# Fitting a minibinder to a Rhodococcus DUF3558 protein

A glycine, with no side chain to shield its backbone, sits in a loop just beyond a strand of our target, a DUF3558 domain-containing protein from Rhodococcus. It shares the site with aromatic rings, charged side chains and a largely nonpolar loop.

Target sequence: MRGSVGVGRLLMAGMLVWAAAGCSSVVEGAAEPASGQEGLFDPCKDIPDSVLEEVGLDPATEEVDIAGVAQPGWKICTWSGSWYFAAMYANEHSTDDIRANPDYAQLRDIEVGQRKAIEFRRTADLDDGACYVAVDTGQGSVWLKVYRKGIRPIEEPTCQLAFGFAGRFEGLWPN

Starting 76-residue minibinder: MKEITEEEMFEIIDKVNKDISWFLMNEDVYATDDLRINYVKYGNYVTAIFITKKDGKKKTKKIYLIDKDGNTYEVK

Backbone model:
């Protein structure tokens, strides 16, 4: 009854949330035009193949979400490079949420283009096997992760790669 | 091993997501061109995903939901 399909299910209709909510404008409460009614930025749709190729990522290796399993509040896309993967996460959590989460460590305040950003690692992975760069957006944040393939040698710092990729992609990210 | 549907998994995840203290964590347990083992954390739940590939094409996918006590559910 309370689980009726109308009200509590914005997230349940992840790919169709705004369509299942019955319309573009009313559920959001304010009488404004619908600037916040669109879904999250979708890295698999909104990053052109030519930009991926320019930075050495293979568009043909594109993987949507986690094995096609949508996570409410997240849009994820992963591409393959030579010895690493790059994953881009659009999501509804701010970078303040990252700072508050003990699973992340080695937080550094940096700038990517004109944006304030943070660089960080997982507490469990303080080796140079993976690195994240994240920026706040009006929808939450966008993260870029670079991580090694299996046990392949690390050929350059993963944070340096993540920073470089973020610098190339940030003009495509929402504000 | 108990089995749940993708719909049931999403219902569990949606309930956890309403507890605004959780994050998606894409944990790289092991990933190569032919094998992907990924974790996605939702509060105290982990979704474990195993993908095998051949010639760049997905061949198998298995999904498990794991709770904080280690109970594992196969997702169909």
């Amino acid at each position: 009854m309370r689980g009726s399909v109308g009200v509590g299910r914005l997230l349940m209709a992840g790919m169709l949330v705004w369509a299942a909510a019955g319309c573009s404008s009313v559920v959001e409460g304010a009488a404004e035009p619908a600037s916040g009614q669109e879904g999250l930025f979708d890295p698999c749709k909104d990053i052109p193949d030519s930009v991926l190729e320019e930075v050495g990522l293979d568009p043909a290796t594109e993987e949507v979400d986690i094995a096609g399993v949508a996570q409410p509040g997240w849009k994820i896309c992963t591409w393959s490079g030579s010895w690493y993967f790059a994953a881009m996460y659009a999501n509804e959590h701010s970078t303040d949420d990252i700072r508050a989460n003990p699973d992340y460590a080695q937080l550094r305040d940096i700038e990517v283009g004109q944006r304030k950003a943070i660089e960080f690692r997982r507490t469990a992975d303080l080796d140079d096997g993976a690195c994240y760069v994240a920026v706040d957006t009006g929808q939450g944040s966008v993260w870029l992760k670079v991580y090694r393939k299996g046990i392949r040698p690390i050929e350059e710092p993963t944070c340096q790669l993540a920073f470089g990729f973020a610098g190339r992609f940030e003009g495509l990210w929402p504000n | 091993m108990k089995e749940i549907t993708e719909e049931e998994m999403f219902e569990i995840i949606d309930k956890v997501n309403k507890d605004i203290s959780w994050f998606l964590m894409n944990e790289d347990v092991y990933a190569t061109d032919d094998l992907r083992i990924n974790y996605v954390k939702y509060g105290n739940y982990v979704t474990a995903i195993f993908i095998t590939k051949k010639d760049g094409k997905k061949k198998t996918k298995k999904i498990y939901l794991i709770d904080k006590d280690g109970n594992t559910y196969e997702v169909k």

Each mutant is made from the working design, the best so far, and compared with it. Every structure and every effect on binding here is a computational prediction, with nothing measured.

## The helix and the charged contacts

Problem: The binder's helix residue Phe10 rests on target Val69, while its strand residue Arg36 forms a salt bridge with target Glu63 and touches Phe85. What do F10T and R36N together do to the interaction?

Solution: They are predicted to loosen it. The mutant cannot be placed reliably. Losing the ring, the charge or both could be responsible.

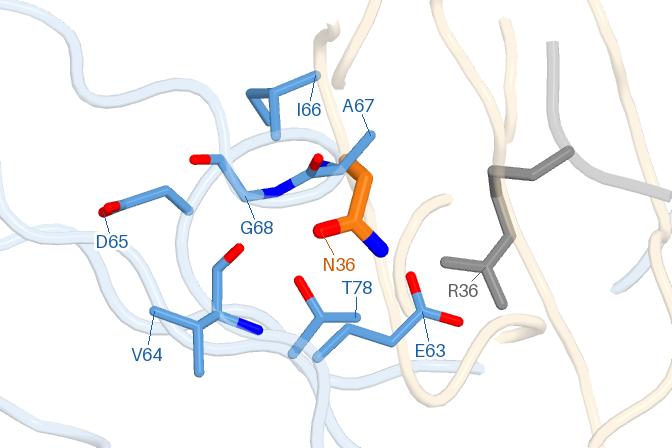
R36N overlaid on the earlier pose, with the old side chain gray, the new one orange, and target residues including Glu63 and Ile66 blue. Each close-up shows one of several predicted models, with close polar atoms joined by dashes; the text follows the consensus of the predictions, so the two can differ.

Problem: Asp33, in a binder loop, makes a salt bridge with target Lys149. Does D33K hurt binding?

Solution: Yes, predicted binding falls sharply. No dependable arrangement emerges, probably because an attraction has become a meeting of two positive charges.

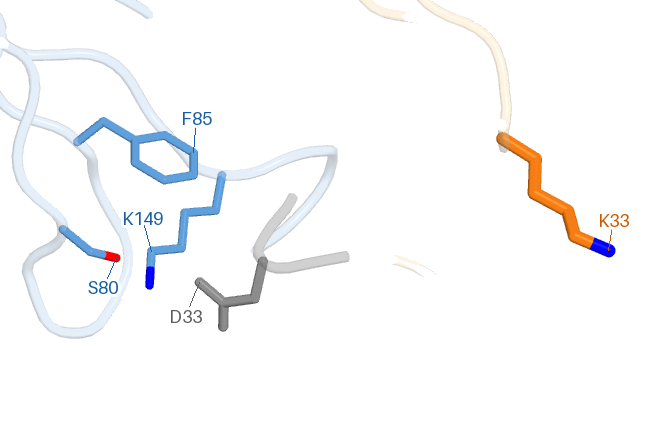
D33K overlaid on the earlier pose, near target Ser80, Phe85 and Lys149.

Problem: If D33R replaced that same partner of target Lys149, would the complex be more or less stable?

Solution: Much less stable, by prediction. The binder's position is again uncertain. Arginine and lysine are both long and positive, which suggests that this spot prefers a short acid.

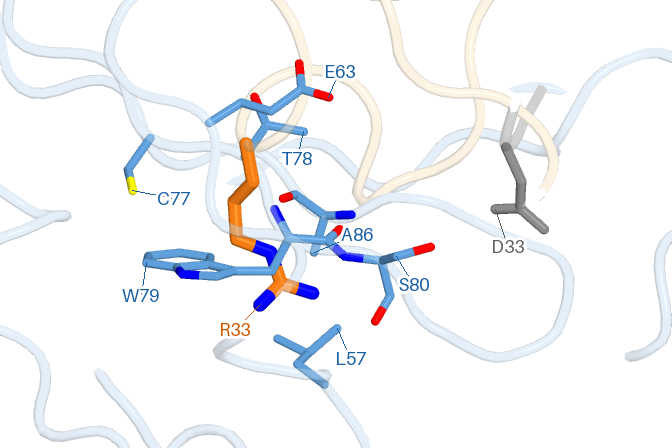
D33R overlaid on the earlier pose, with target residues including Glu63, Thr78 and Trp79.

Problem: Tyr42, on the binder's second strand, only grazes target Gln71. True or false: Y42N would favor binding.

Solution: False; it is expected to disfavor binding, so the starting sequence remains the working design. The mutant has no clear placement, and so faint a contact explains little. The ring might help support the binder's own sheet.

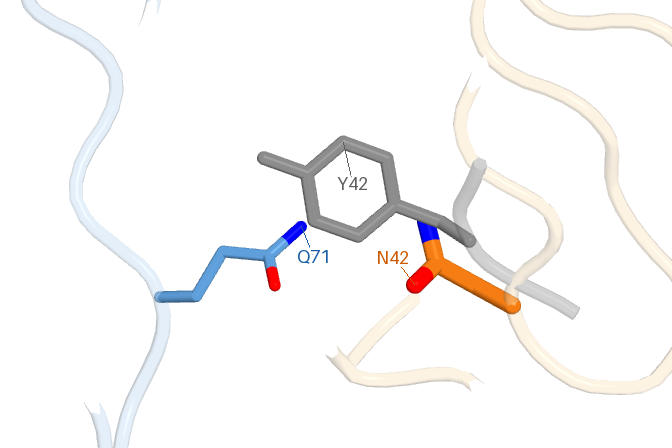
Y42N beside target Gln71.

## The first strand and the loop before it

Problem: Tyr30, on the binder's first strand, lies against target Gly150. What does Y30F do to the interaction?

Solution: It tightens the modelled interaction and joins the working design. The ring stays on Gly150 as the binder repositions. Binder Phe10 gains target Pro72, and binder Leu24 gains target Asp97 and Asn101, although salt bridges to target Arg122 and Glu63 disappear. Perhaps dropping a hydroxyl that needs water or a polar partner lets the ring settle more comfortably.

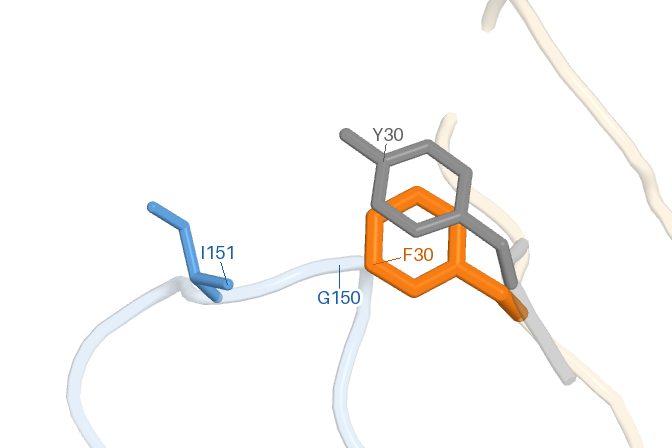
Y30F beside target Gly150 and Ile151.

Problem: Phe23, in the preceding binder loop, touches target His93. Does F23W hurt binding?

Solution: No, it is predicted to help, and it is carried forward. Trp23 reaches target Gln71 and Trp74, and its backbone hydrogen-bonds to His93, while binder Tyr42 lets go of Gln71. The larger ring plausibly covers more of this patch.

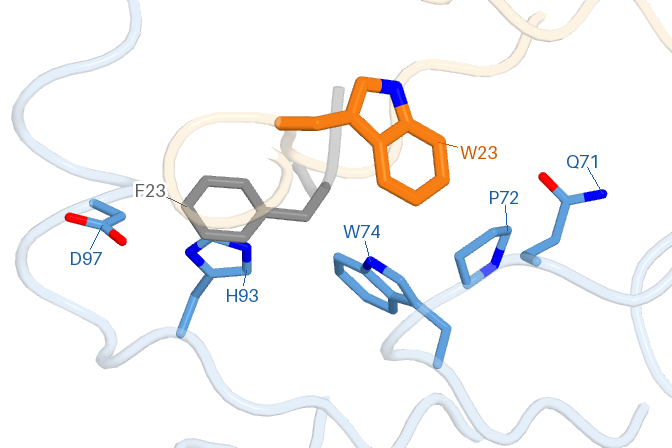
F23W among target Gln71, Pro72, Trp74, His93 and Asp97.

Problem: Binder Glu27 hydrogen-bonds to target Tyr89 and, through its backbone, to Arg122. Binder Phe30 rests on target Gly150. Would E27L with F30Y make the complex more or less stable?

Solution: Far less stable, as computed. The binder moves, its Leu27 merely brushing Arg122 and its Tyr30 staying on Gly150. Binder Asp28 gains a hydrogen bond to target Tyr147, but binder Met25 leaves target Gln71 and Trp74. Leucine's side chain cannot bond to the Tyr89 hydroxyl, and F30Y undoes an earlier gain, so both may contribute.

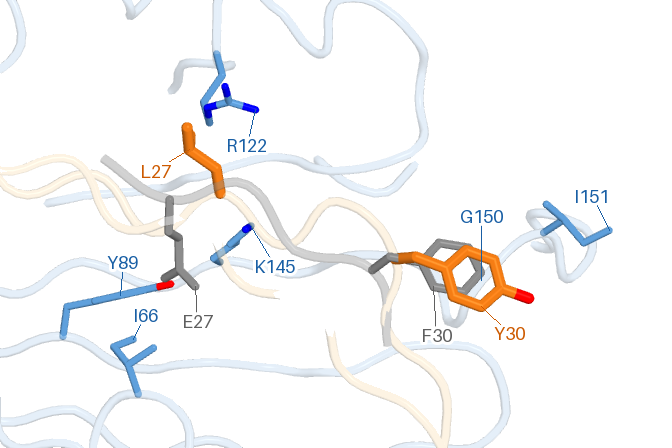
E27L and F30Y, with target residues including Tyr89, Arg122 and Gly150.

Problem: Binder Ala31 sits against target Phe85 and shares a backbone hydrogen bond with target Gly150. True or false: A31S would favor binding.

Solution: False; predicted binding drops steeply. Ser31 keeps both contacts, so they do not explain the result. Elsewhere, binder Trp23, Leu24 and Arg36 lose their respective links to target Trp74, Asp97 and Tyr147, hinting at an indirect cost in this particular design.

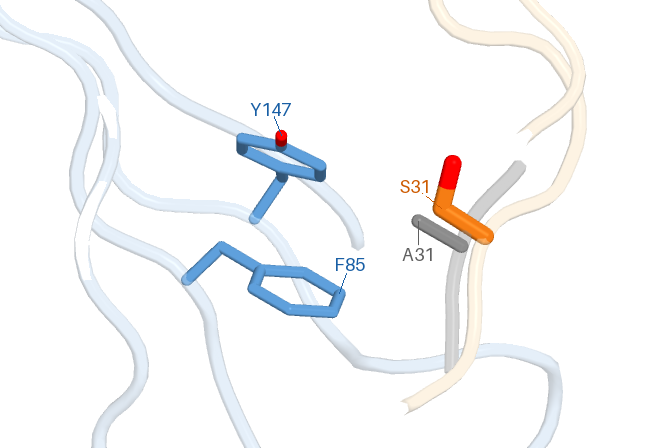
A31S near target Phe85 and Tyr147, with the old binder overlaid on the new pose.

Problem: A31W puts a double ring where that alanine meets target Phe85 and Gly150. What happens to the interaction?

Solution: It loosens greatly in the prediction. No convincing complex forms. Tryptophan is probably too bulky for a place where the two backbones come so close.

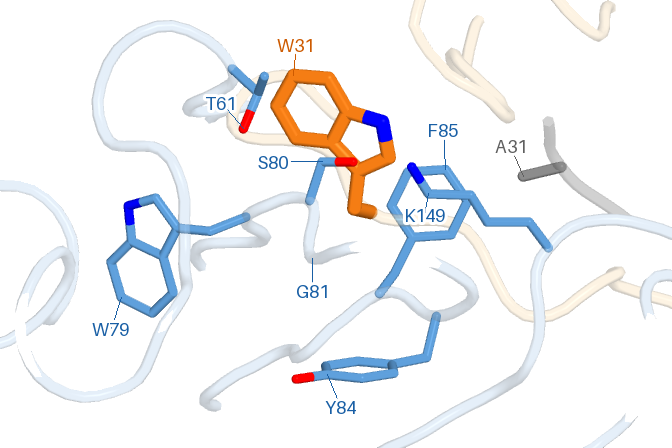
A31W overlaid on the earlier pose, with target residues including Ser80, Phe85 and Lys149.

## Across the helix and sheet

Problem: Binder Phe10 now touches target Val69 and Pro72, and binder Glu27 bonds to target Tyr89 and Arg122. Do F10Y and E27D together hurt binding?

Solution: Yes, they are predicted to hurt it badly. The binder's placement becomes unreliable. The added hydroxyl may suit a nonpolar patch poorly, or the shorter acid may fall short of Tyr89; this mutant cannot separate the two.

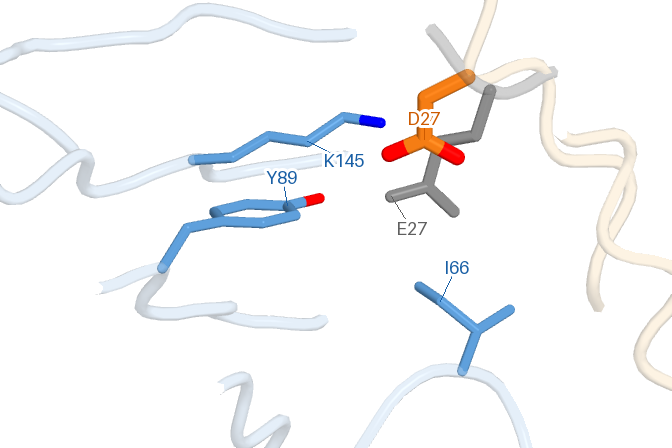
E27D overlaid on the earlier pose, near target Ile66, Tyr89 and Lys145.

Problem: Binder Asn26 hydrogen-bonds to target Asp103 and Arg122, while binder Arg36 touches target Ala67 and bonds to Tyr147. With N26D and R36E, is the complex more or less stable?

Solution: Less stable, as modelled. In the repositioned binder, Asp26 forms a salt bridge with target Arg122 but lies close to Asp103, and binder Glu36 lies near target Glu63. Repulsion between acids may outweigh the new attraction.

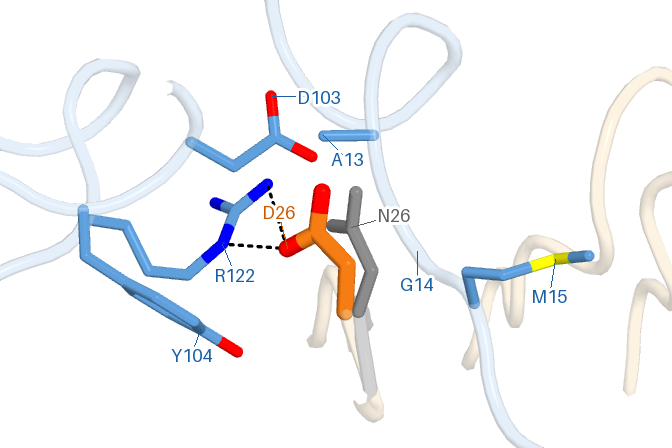
N26D near target Asp103, Tyr104 and Arg122, with the old binder overlaid on the new pose.

Problem: Met9 in the binder's helix skims target Val69, and Trp22 in its loop makes only light contact with target His93. True or false: M9E with W22Y would favor binding.

Solution: False; the pair is expected to disfavor it strongly. The mutant has no trustworthy placement, and the faint original contacts do not account for so large a loss. A charge near valine or a smaller ring could each play a part.

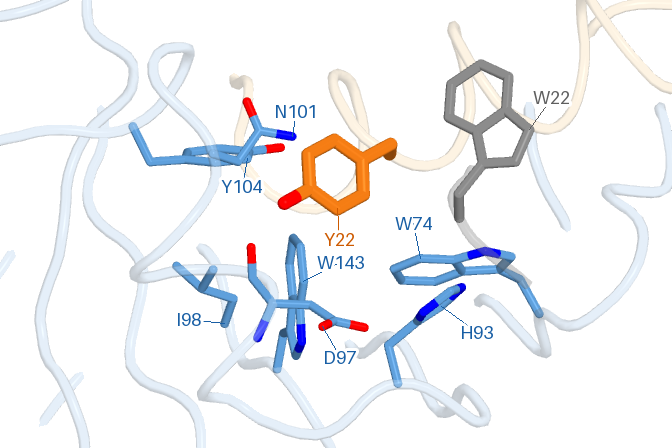
W22Y overlaid on the earlier pose, with target residues including Trp74, His93 and Asp97.

Problem: Glu7, in the binder's helix, has no consistent target partner, while its Asn26 bonds to target Asp103 and Arg122. What do E7D and N26F do to the interaction?

Solution: They are predicted to tighten it, and both enter the working design. Binder Asp7 still lacks a partner, while Phe26 lies against target Asp103 and Tyr104. As the binder resettles, its Lys41 forms a salt bridge with Asp103 and its Phe50 meets target Ile66 and Ala67, though its Leu24 leaves target His93, Asn101 and Tyr104. Aromatic packing is a plausible contributor, but neither substitution is tested alone.

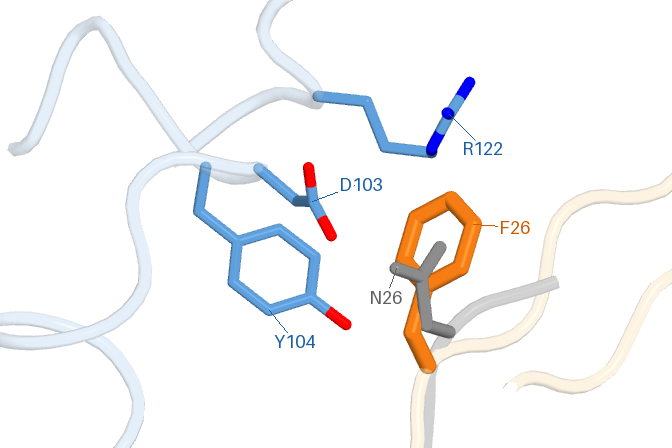
N26F beside target Asp103, Tyr104 and Arg122.

Problem: Binder Glu27 hydrogen-bonds to target Tyr89, and binder Tyr42 now does the same with target Gln71. Does E27L with Y42F hurt binding?

Solution: Yes, computed binding suffers heavily. Binder Leu27 scarcely reaches target Arg122, and binder Phe42 finds no lasting partner. The binder moves, regaining a salt bridge to target Glu63 but losing the one to Asp103. Each substitution removes a hydrogen-bonding group, a likely cost in either place.

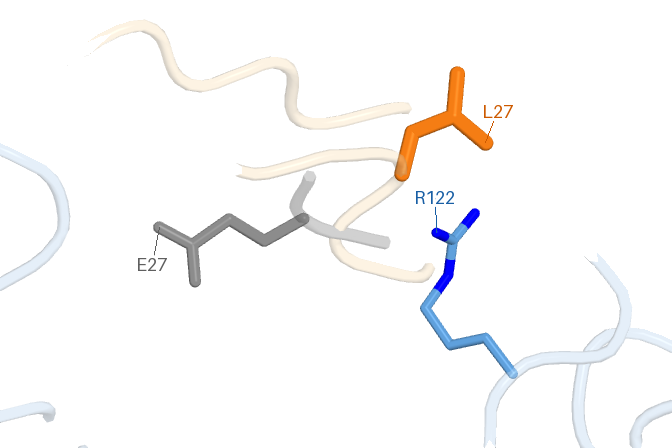
E27L near target Arg122, with the old binder overlaid on the new pose.

Problem: Lys15, on the binder's helix, makes no regular contact with the target. Would K15D leave the complex more or less stable?

Solution: About equally stable, by prediction, and the working design stays. The binder shifts, but Asp15 also remains out of contact, which probably explains why reversing the charge matters so little.

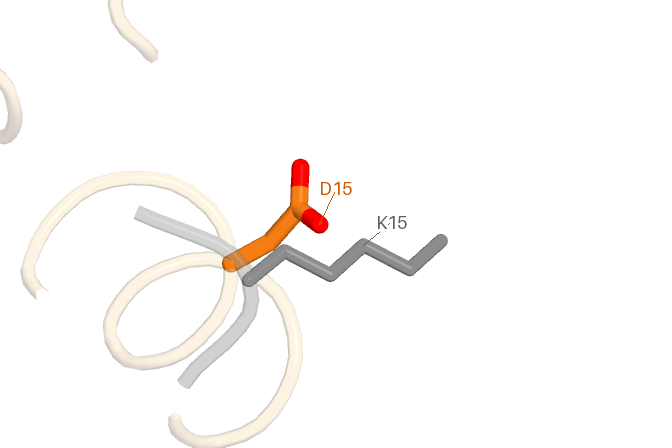
K15D, with no target residue close enough to be drawn.

## The strand beside the target's glycine

Problem: Binder Ala31 still meets target Phe85 and Gly150. True or false: in the working design that now carries Asp7 and Phe26, A31S would favor binding.

Solution: False; predicted binding is essentially unaffected, and alanine stays. Ser31 keeps both contacts, and binder Arg36 gains a salt bridge with target Glu63. Since the same substitution is costly in the earlier design, tolerance for serine seems to depend on how the rest of the binder sits.

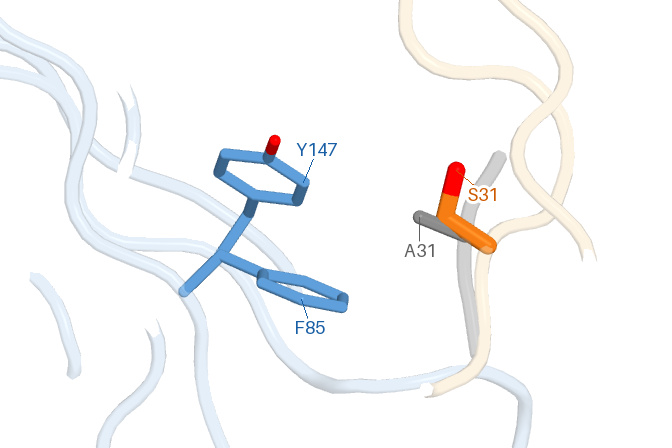
A31S beside target Phe85 and Tyr147.

## The whole interface

The best design carries E7D, F23W, N26F and Y30F. It is predicted to bind far better than the start, and its interface is modelled with confidence.

Final sequence: MKEITEDEMFEIIDKVNKDISWWLMFEDVFATDDLRINYVKYGNYVTAIFITKKDGKKKTKKIYLIDKDGNTYEVK

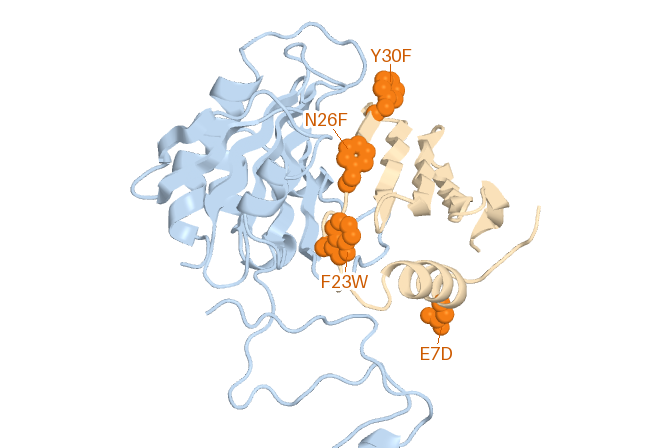
The final complex, with the target pale blue, the binder pale orange and side chains that differ from the start as orange spheres.

The predictions favor a binder whose first strand matches the target's changing chemistry. Near target Gly150, that means phenylalanine at binder position 30 and a small residue, most dependably alanine, at 31 where the backbones pair. Just beyond, binder Asp33 supplies the acid for target Lys149. At the strand's other end, binder Phe26 covers target Asp103 and Tyr104, and binder Glu27 bonds to target Tyr89, though the evidence for both comes from paired substitutions.

In the preceding binder loop, tryptophan is favored at 23, even though its contacts are not prominent in the final complex. The target loop from Ile66 to Pro72 is met by the binder's nonpolar Phe10, Val40 and Phe50, with a hydrogen bond from its Tyr42.

The predictions argue against a positive charge at binder position 33, great bulk at 31 and asparagine at 42. Paired substitutions also suggest avoiding acids beside target Glu63 and Asp103, more polar residues at binder position 10, and a shorter or nonpolar side chain at 27.